Biochemist: This site on a lytic transglycosylase from Pseudomonadota mixes leucine, valine and exposed helical glycines with charges of both signs. How does a minibinder cover the greasy part while accommodating the charges around it?

The target sequence is: MRAARAMPAARRLAGGLLLALAAAAVHAGAQKEEDLADSVRGALAAAIADDRPTRPVFASGGERLAYLKWLGEMSSRLATRIPEPQVRVELIEVAYYEAKRAGLEPALVLGLVQVESNFRKYAISSAGARGLMQVMPFWVRAIGDNDPRKLFHLQSNLRYGCTILRYYLDREQGDLYLALGRYNGSRGRPEYPNAVLAAWKRWQYSEASVTVAGDPDNAPARAPRALPSDPPERNPFSPRRVANPS

The starting binder is: DLRELFEEFGLDPKDQEFFDLALRALDSGDSPNPDFAYVVIYDIAREVGDENDDDEAYDRLMELAYKYYDS

Structural biologist: Mostly with its third helix, flanked by the second and fourth. All the structures and binding outcomes here are computed, not measured. Each design mutates the best binder so far, the incumbent, and is compared with it.

Biochemist: The binder's Tyr58, in helix 4, only grazes the target's Gln86. What happens to affinity with Tyr58Ile?

Structural biologist: Predicted affinity falls. Ile58 finds no steady partner, and the binder shifts, gaining contacts with the target's Leu65 and Arg55 but losing backbone hydrogen bonds to Gly61 and Arg55. Perhaps the tyrosine supports the binder's fold; its own contact explains little.

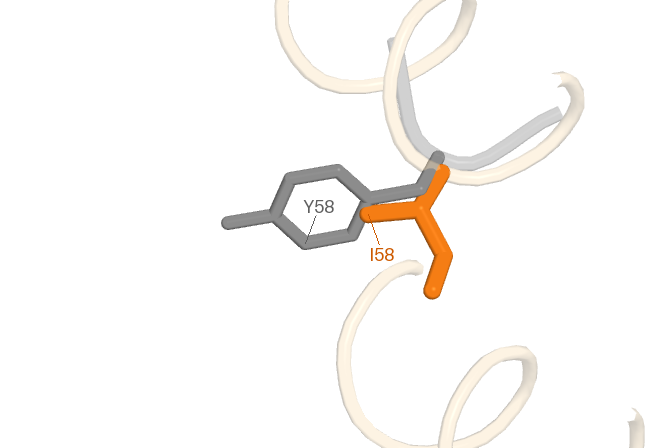
Tyr58Ile, with the old side chain gray and the new one orange; target residues, blue in these close-ups, are too distant to appear here. Here and below, any dashes link polar atoms that lie close in one sampled model; the text counts only contacts that most of the models share.

Biochemist: The binder's Asp35 lies against the target's Gly72, hydrogen-bonds to Ser75 and Ser76, and forms a salt bridge with Arg88. Its Asp55 has no steady partner. Is binding better after Asp35Met with Asp55Glu, or not?

Structural biologist: Not better; it is predicted to be about unchanged. Met35 gives up the polar bonds, keeps the packing and reaches the target's Pro85, while Glu55 stays unengaged. Added nonpolar contact may offset the lost bonds.

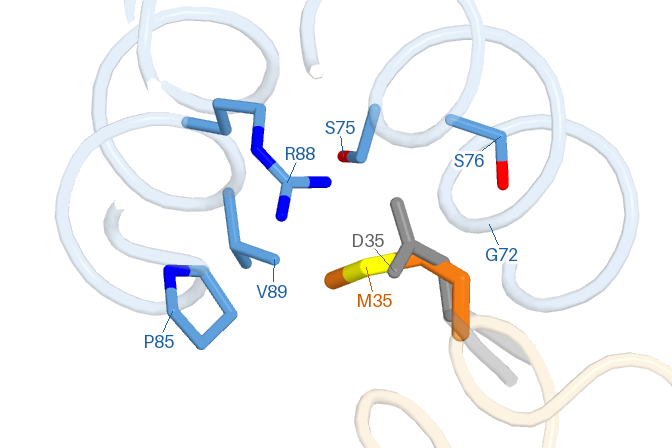
Asp35Met beside the target's Gly72, Ser75, Ser76, Pro85 and Arg88.

Biochemist: The binder's Phe36 rests on the target's Leu65, Leu68 and Lys69. Would Phe36Trp be a stronger or a weaker candidate?

Structural biologist: Weaker, the prediction suggests. Trp36 keeps only Lys69, and the binder's Val40 also loses the target's Leu68. The larger ring probably cannot settle against the leucines.

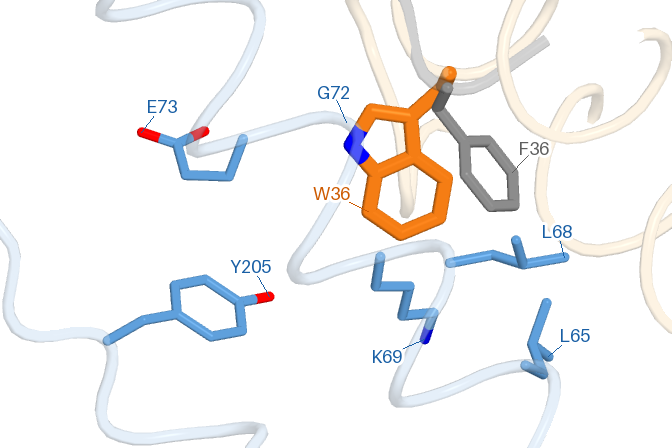
Phe36Trp with the target's Leu65, Leu68 and Lys69.

Biochemist: The binder's Phe18, in helix 2, covers the target's Gly61, Arg64, Leu65 and Leu68, while its loop residue Asp53 has no lasting contact. How do Phe18Trp and Asp53Ile together affect recognition?

Structural biologist: Recognition suffers in the model. Trp18 touches the same residues and Ile53 none, but the binder moves. It packs more against the target's Leu65 while losing a salt bridge to Arg64, the Gly61 hydrogen bond and some Val89 contact. Extra bulk may displace helix 2, though either mutation could be responsible.

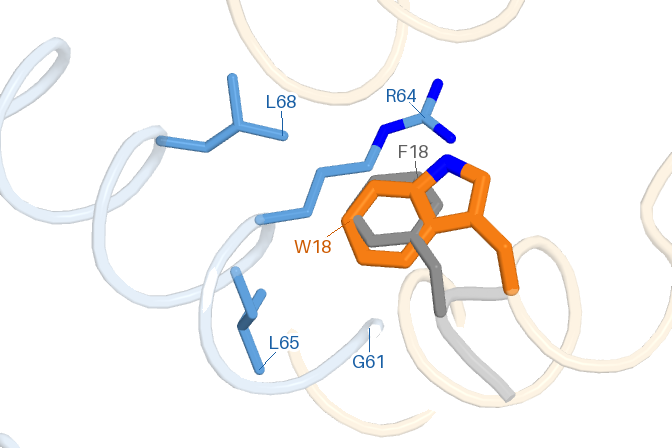
Phe18Trp against the target's Gly61, Arg64, Leu65 and Leu68.

Biochemist: Take Asp35Met again, replacing the binder's link to those serines and Arg88, now with Asp50Glu at an unengaged position in helix 3. Which direction does affinity move?

Structural biologist: Nowhere much, by prediction. Met35 packs as before, Glu50 reaches the target's Arg55, and the shifted binder adds hydrogen bonds to Glu84 and Gln86. New polar bonds need not help, perhaps because water already satisfies such groups.

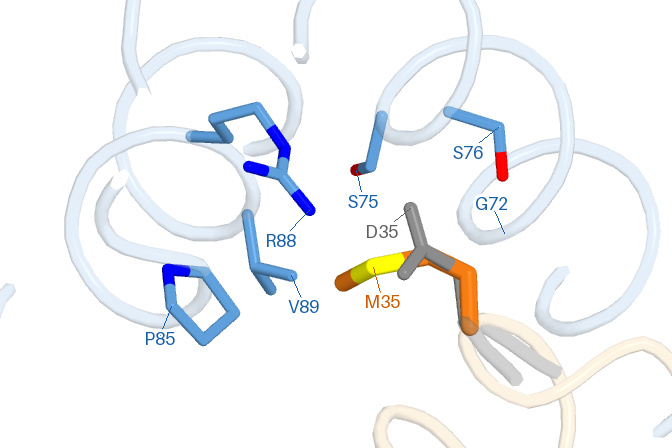
Asp35Met near the target's Ser75, Ser76, Pro85 and Arg88, with the old binder overlaid on the new pose.

Biochemist: What happens to affinity if Asp50Glu instead accompanies Phe18Met, replacing the ring over the target's Gly61, Arg64 and leucines?

Structural biologist: Computed affinity falls. Glu50 again pairs with the target's Arg55, but Met18 misses Gly61, and the shifted binder loses both backbone hydrogen bonds at that end. Since Asp50Glu was tolerated in the previous design, I suspect the flexible methionine is a poor substitute for a flat ring.

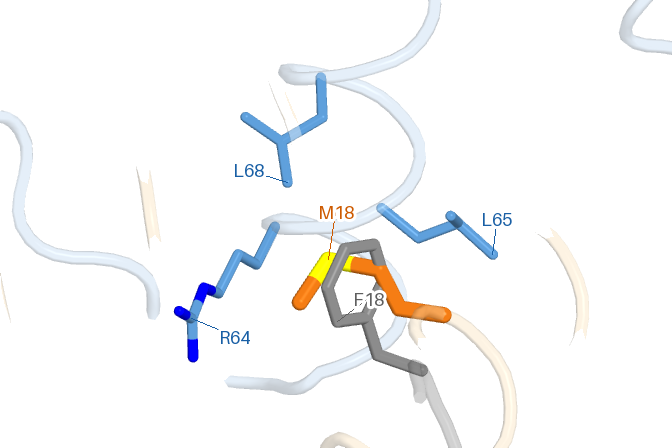
Phe18Met by the target's Arg64, Leu65 and Leu68, with the old binder overlaid on the new pose.

Biochemist: The binder's Ala22 just brushes the target's Leu65, and its Asp55 remains unpartnered. Is binding better after Ala22Asp with Asp55Lys?

Structural biologist: No, it is predicted to be far worse. Asp22 pairs with the target's Arg64, but the binder shifts, its Asp15 loses that arginine and its Phe18 leaves Leu65. Lys55 touches nothing steadily. A carboxylate beside the leucine patch is plausibly costly, although the charge reversal could contribute.

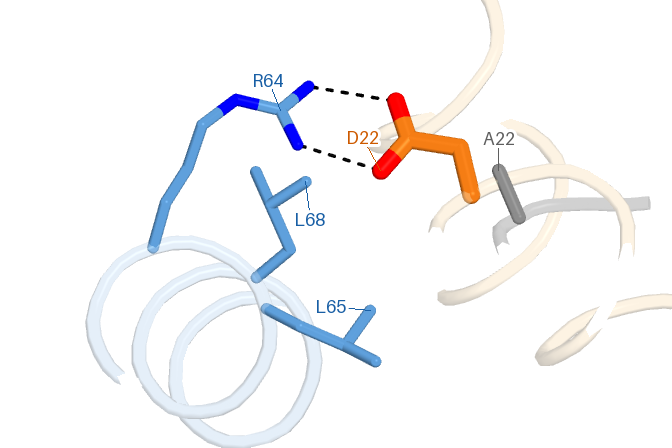
Ala22Asp near the target's Arg64, Leu65 and Leu68, with the old binder overlaid on the new pose.

Biochemist: The binder's Tyr66 packs against the target's Pro85 and hydrogen-bonds to Gln86. Would Tyr66Leu, together with Phe18Ile over the leucine patch, make a stronger or a weaker candidate?

Structural biologist: Weaker, it seems from the model. Ile18 loses the target's Gly61 and Leu68, Leu66 hardly reaches Pro85, and the pose changes. Both smaller side chains cover less of the target, so I cannot divide the blame.

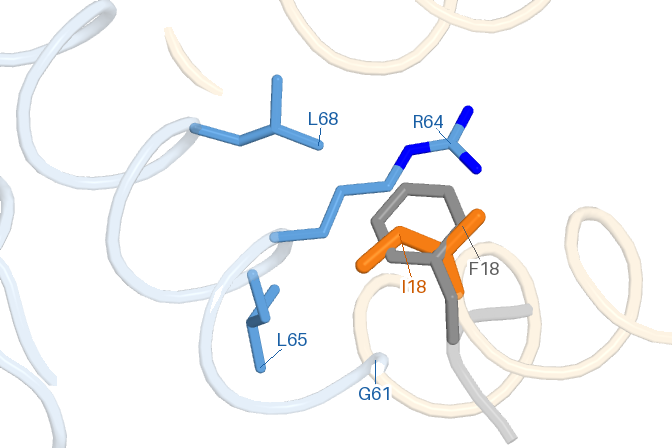
Phe18Ile with the target's Gly61, Arg64, Leu65 and Leu68.

Biochemist: The binder's Tyr38 lies on the target's Pro85, Gln86 and Val89. Its Arg46 pairs with the target's Glu93 but sits near Arg55. Can you help me understand how Tyr38Phe with Arg46Leu affects recognition?

Structural biologist: Predicted recognition improves, and this becomes the incumbent. Phe38 keeps the same partners, while Leu46 packs against the target's Arg55. The binder resettles, bringing its Pro32 and Asn33 onto the target's Lys69 and Gly72, though its Phe36 leaves Leu68. Relieving repulsion between the arginines may outweigh the lost salt bridge, but dropping the hydroxyl could also help.

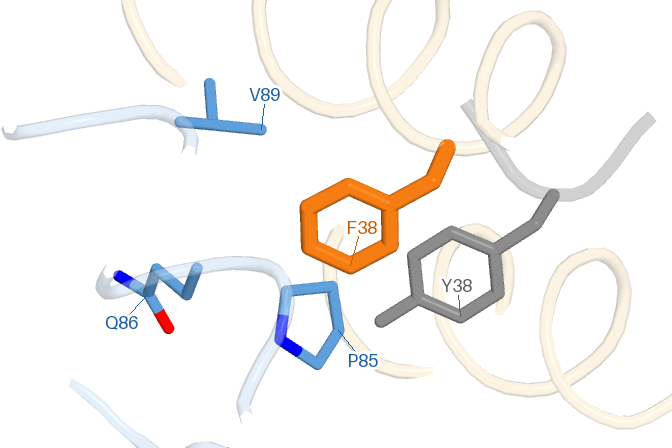
Tyr38Phe against the target's Pro85, Gln86 and Val89.

Biochemist: In that incumbent, Glu47 forms a salt bridge with the target's Arg64. Which way does affinity move with Glu47Asp?

Structural biologist: Downward, in the prediction, even though Asp47 pairs with both Arg55 and Arg64 on the target. The binder's Phe36 regains Leu68, but its Glu17 loses the Gly61 hydrogen bond and its Pro32 leaves Lys69. The shorter side chain may satisfy the arginines at the expense of the fit elsewhere.

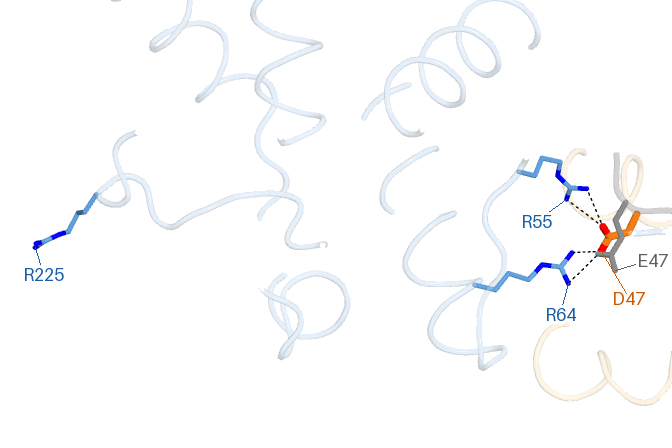
Glu47Asp with the target's Arg55, Arg64 and Arg225.

Biochemist: The binder's Gln16, at the start of helix 2, makes no steady target contact. What does Gln16Pro do to affinity?

Structural biologist: Predicted affinity rises, so this design takes over as incumbent. The contacts hardly explain it: Pro16 has no partner either, and bonds to the target's Arg64 and Gln86 disappear, as does a close approach between the binder's Asp43 and the target's Glu93. Proline suits the first turn of a helix and may stiffen the segment carrying the binder's Phe18.

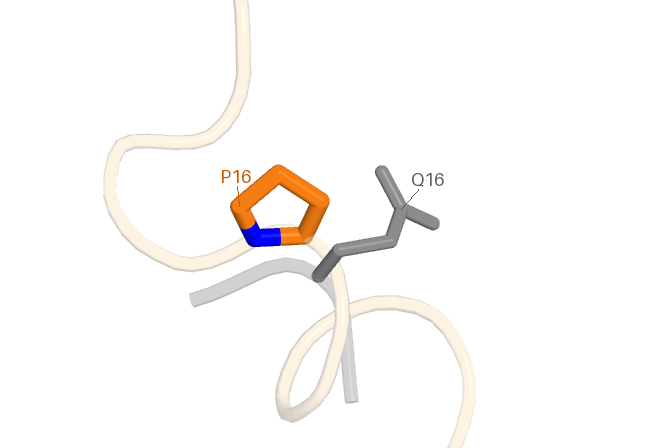
Gln16Pro, with no target residue near enough to draw.

Biochemist: The binder's Tyr69 now touches the target's Pro85 and hydrogen-bonds to Arg88. Is binding better after Tyr69Arg?

Structural biologist: Not better; about the same in the model, so the incumbent stays. Arg69 loses the hydrogen bond but still packs on Pro85, presumably through its aliphatic stem. That bond appears dispensable.

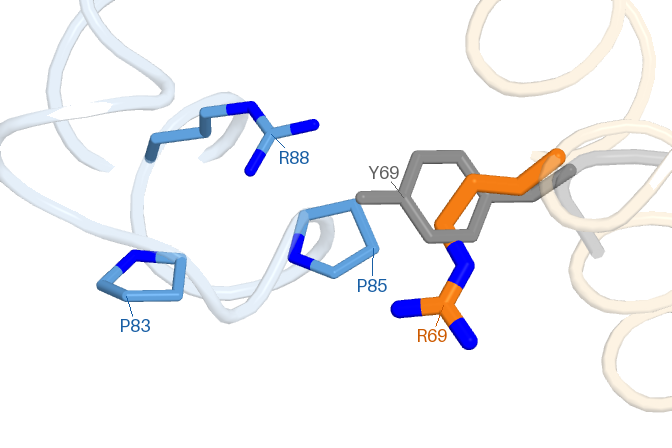
Tyr69Arg near the target's Pro83, Pro85 and Arg88.

Biochemist: And Phe38Leu, where the binder's ring covers the target's Pro85, Gln86 and Val89: stronger or weaker?

Structural biologist: Neither; the prediction is roughly equivalent. Leu38 keeps Pro85 but loses the other two. In a shifted pose, it and the binder's Tyr42 pick up the target's Met7, which may compensate, though I would not rely on a contact so near the chain's end.

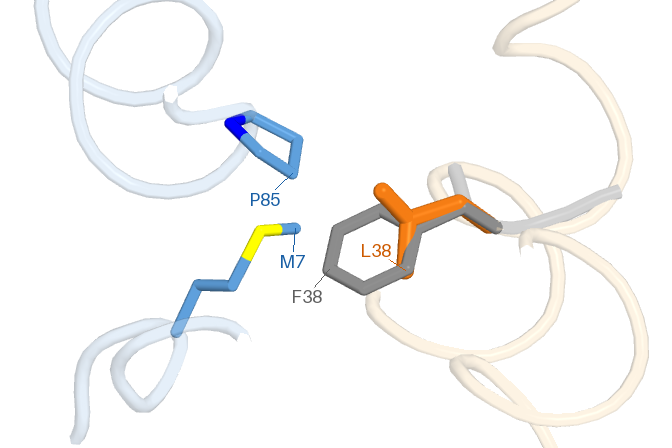
Phe38Leu with the target's Met7 and Pro85, the old binder overlaid on the new pose.

Biochemist: The incumbent's Asp50 only skims the target's Arg55. How does Asp50Thr affect recognition?

Structural biologist: Modelled recognition looks essentially the same. Thr50 makes no steady contact, which suggests that this peripheral position has little need of a charge.

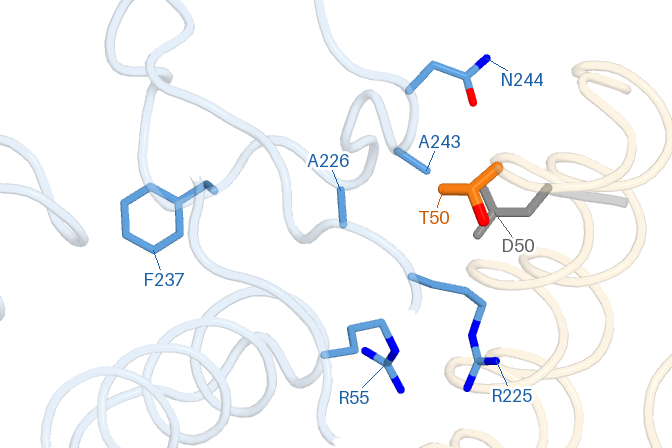
Asp50Thr with the target's Arg55, Arg225 and Phe237 nearby.

Biochemist: The binder's Leu46 leans on the target's Arg55. Which direction does affinity take with Leu46Ile?

Structural biologist: It is predicted to stay put. Ile46 meets the same arginine, so the branching of the side chain seems unimportant.

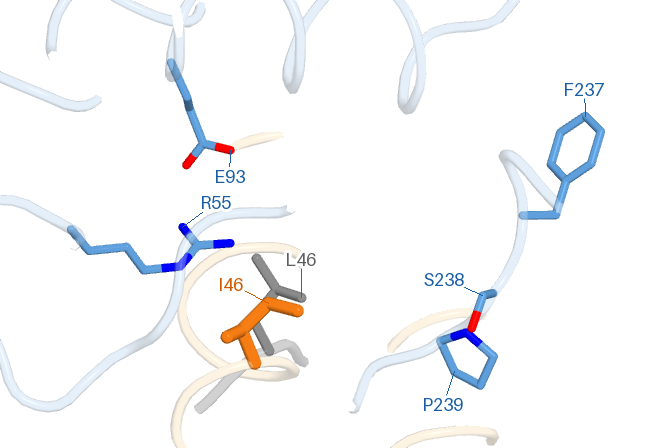
Leu46Ile near the target's Arg55, Glu93 and Phe237.

Biochemist: What happens when Leu46Ser shrinks that side chain, along with Asp55Glu? In this incumbent, the binder's Asp55 has a salt bridge to the target's Arg241.

Structural biologist: Computed affinity holds steady. Ser46 scarcely reaches the target's Arg55 and Glu55 loses Arg241, so neither contact looks essential. Leucine, isoleucine and serine all serve at binder position 46, suggesting that any earlier benefit there came from removing arginine.

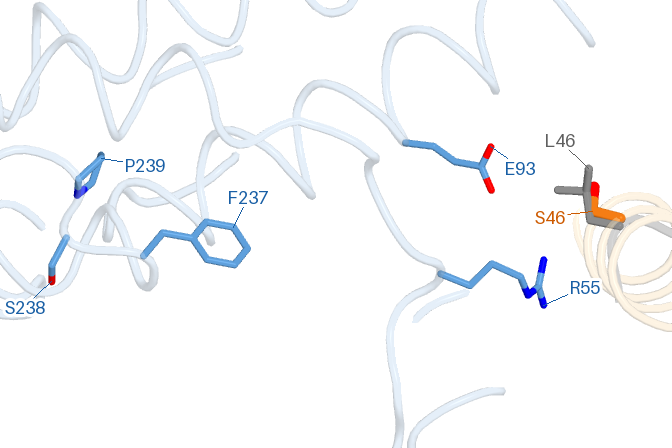
Leu46Ser near the target's Arg55, Glu93 and Phe237.

Biochemist: The binder's Glu17 now only grazes the target's Ser60 and Gly61. Its Asn33 hydrogen-bonds to the backbone of the target's Lys69 and lies against Gly72 and Glu73. Is binding better after Glu17Leu with Asn33Arg?

Structural biologist: No, it is predicted to be much worse. Leu17 has no steady partner. Arg33 pairs with the target's Glu73 and touches Ser76, but loses the backbone bond, and the shifted binder gives up Ser76 contacts from its Pro34 and Asp35. A long arginine may unseat this close-fitting loop, though Glu17Leu could share the cost.

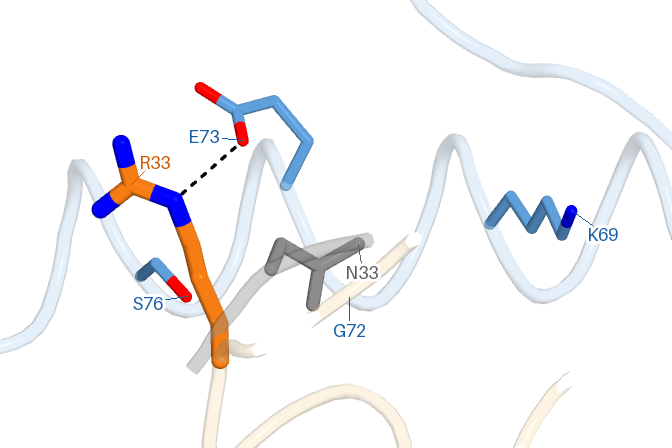
Asn33Arg with the target's Lys69, Gly72, Glu73 and Ser76.

Biochemist: Which design comes out best overall?

Structural biologist: The one carrying Gln16Pro, Tyr38Phe and Arg46Leu. It is predicted to bind far better than the starting binder, with a confidently modelled interface.

Its sequence is: DLRELFEEFGLDPKDPEFFDLALRALDSGDSPNPDFAFVVIYDIALEVGDENDDDEAYDRLMELAYKYYDS

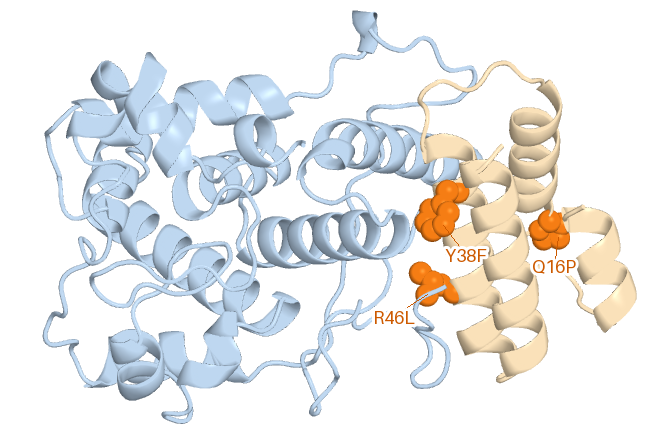
The final complex, with the target pale blue, the binder pale orange and the mutated side chains as orange spheres.

Biochemist: So what does this target want from a binder?

Structural biologist: The predictions favor phenylalanine at binder positions 18 and 36, over the target's Gly61-to-Lys69 stretch. The binder's Val39 and Val40, never varied, complete that core at the target's Leu68. Position 38 takes phenylalanine or leucine against the target's Pro85, with the binder's Tyr42 and Tyr66 nearby. The binder's Asp43 and Glu47 supply acids for the target's arginines, and its compact Asn33 meets the target's backbone.

They also favor proline at binder position 16, an uncharged residue at 46, and keeping Tyr58, while positions 35, 50 and 69 look more forgiving. They argue against tryptophan at 36 and aspartate at 47 and, less certainly because those mutations came in pairs, against replacing Phe18 or putting charge at 22 or 33. An extra salt bridge is not expected to pay if it disturbs the packing around it.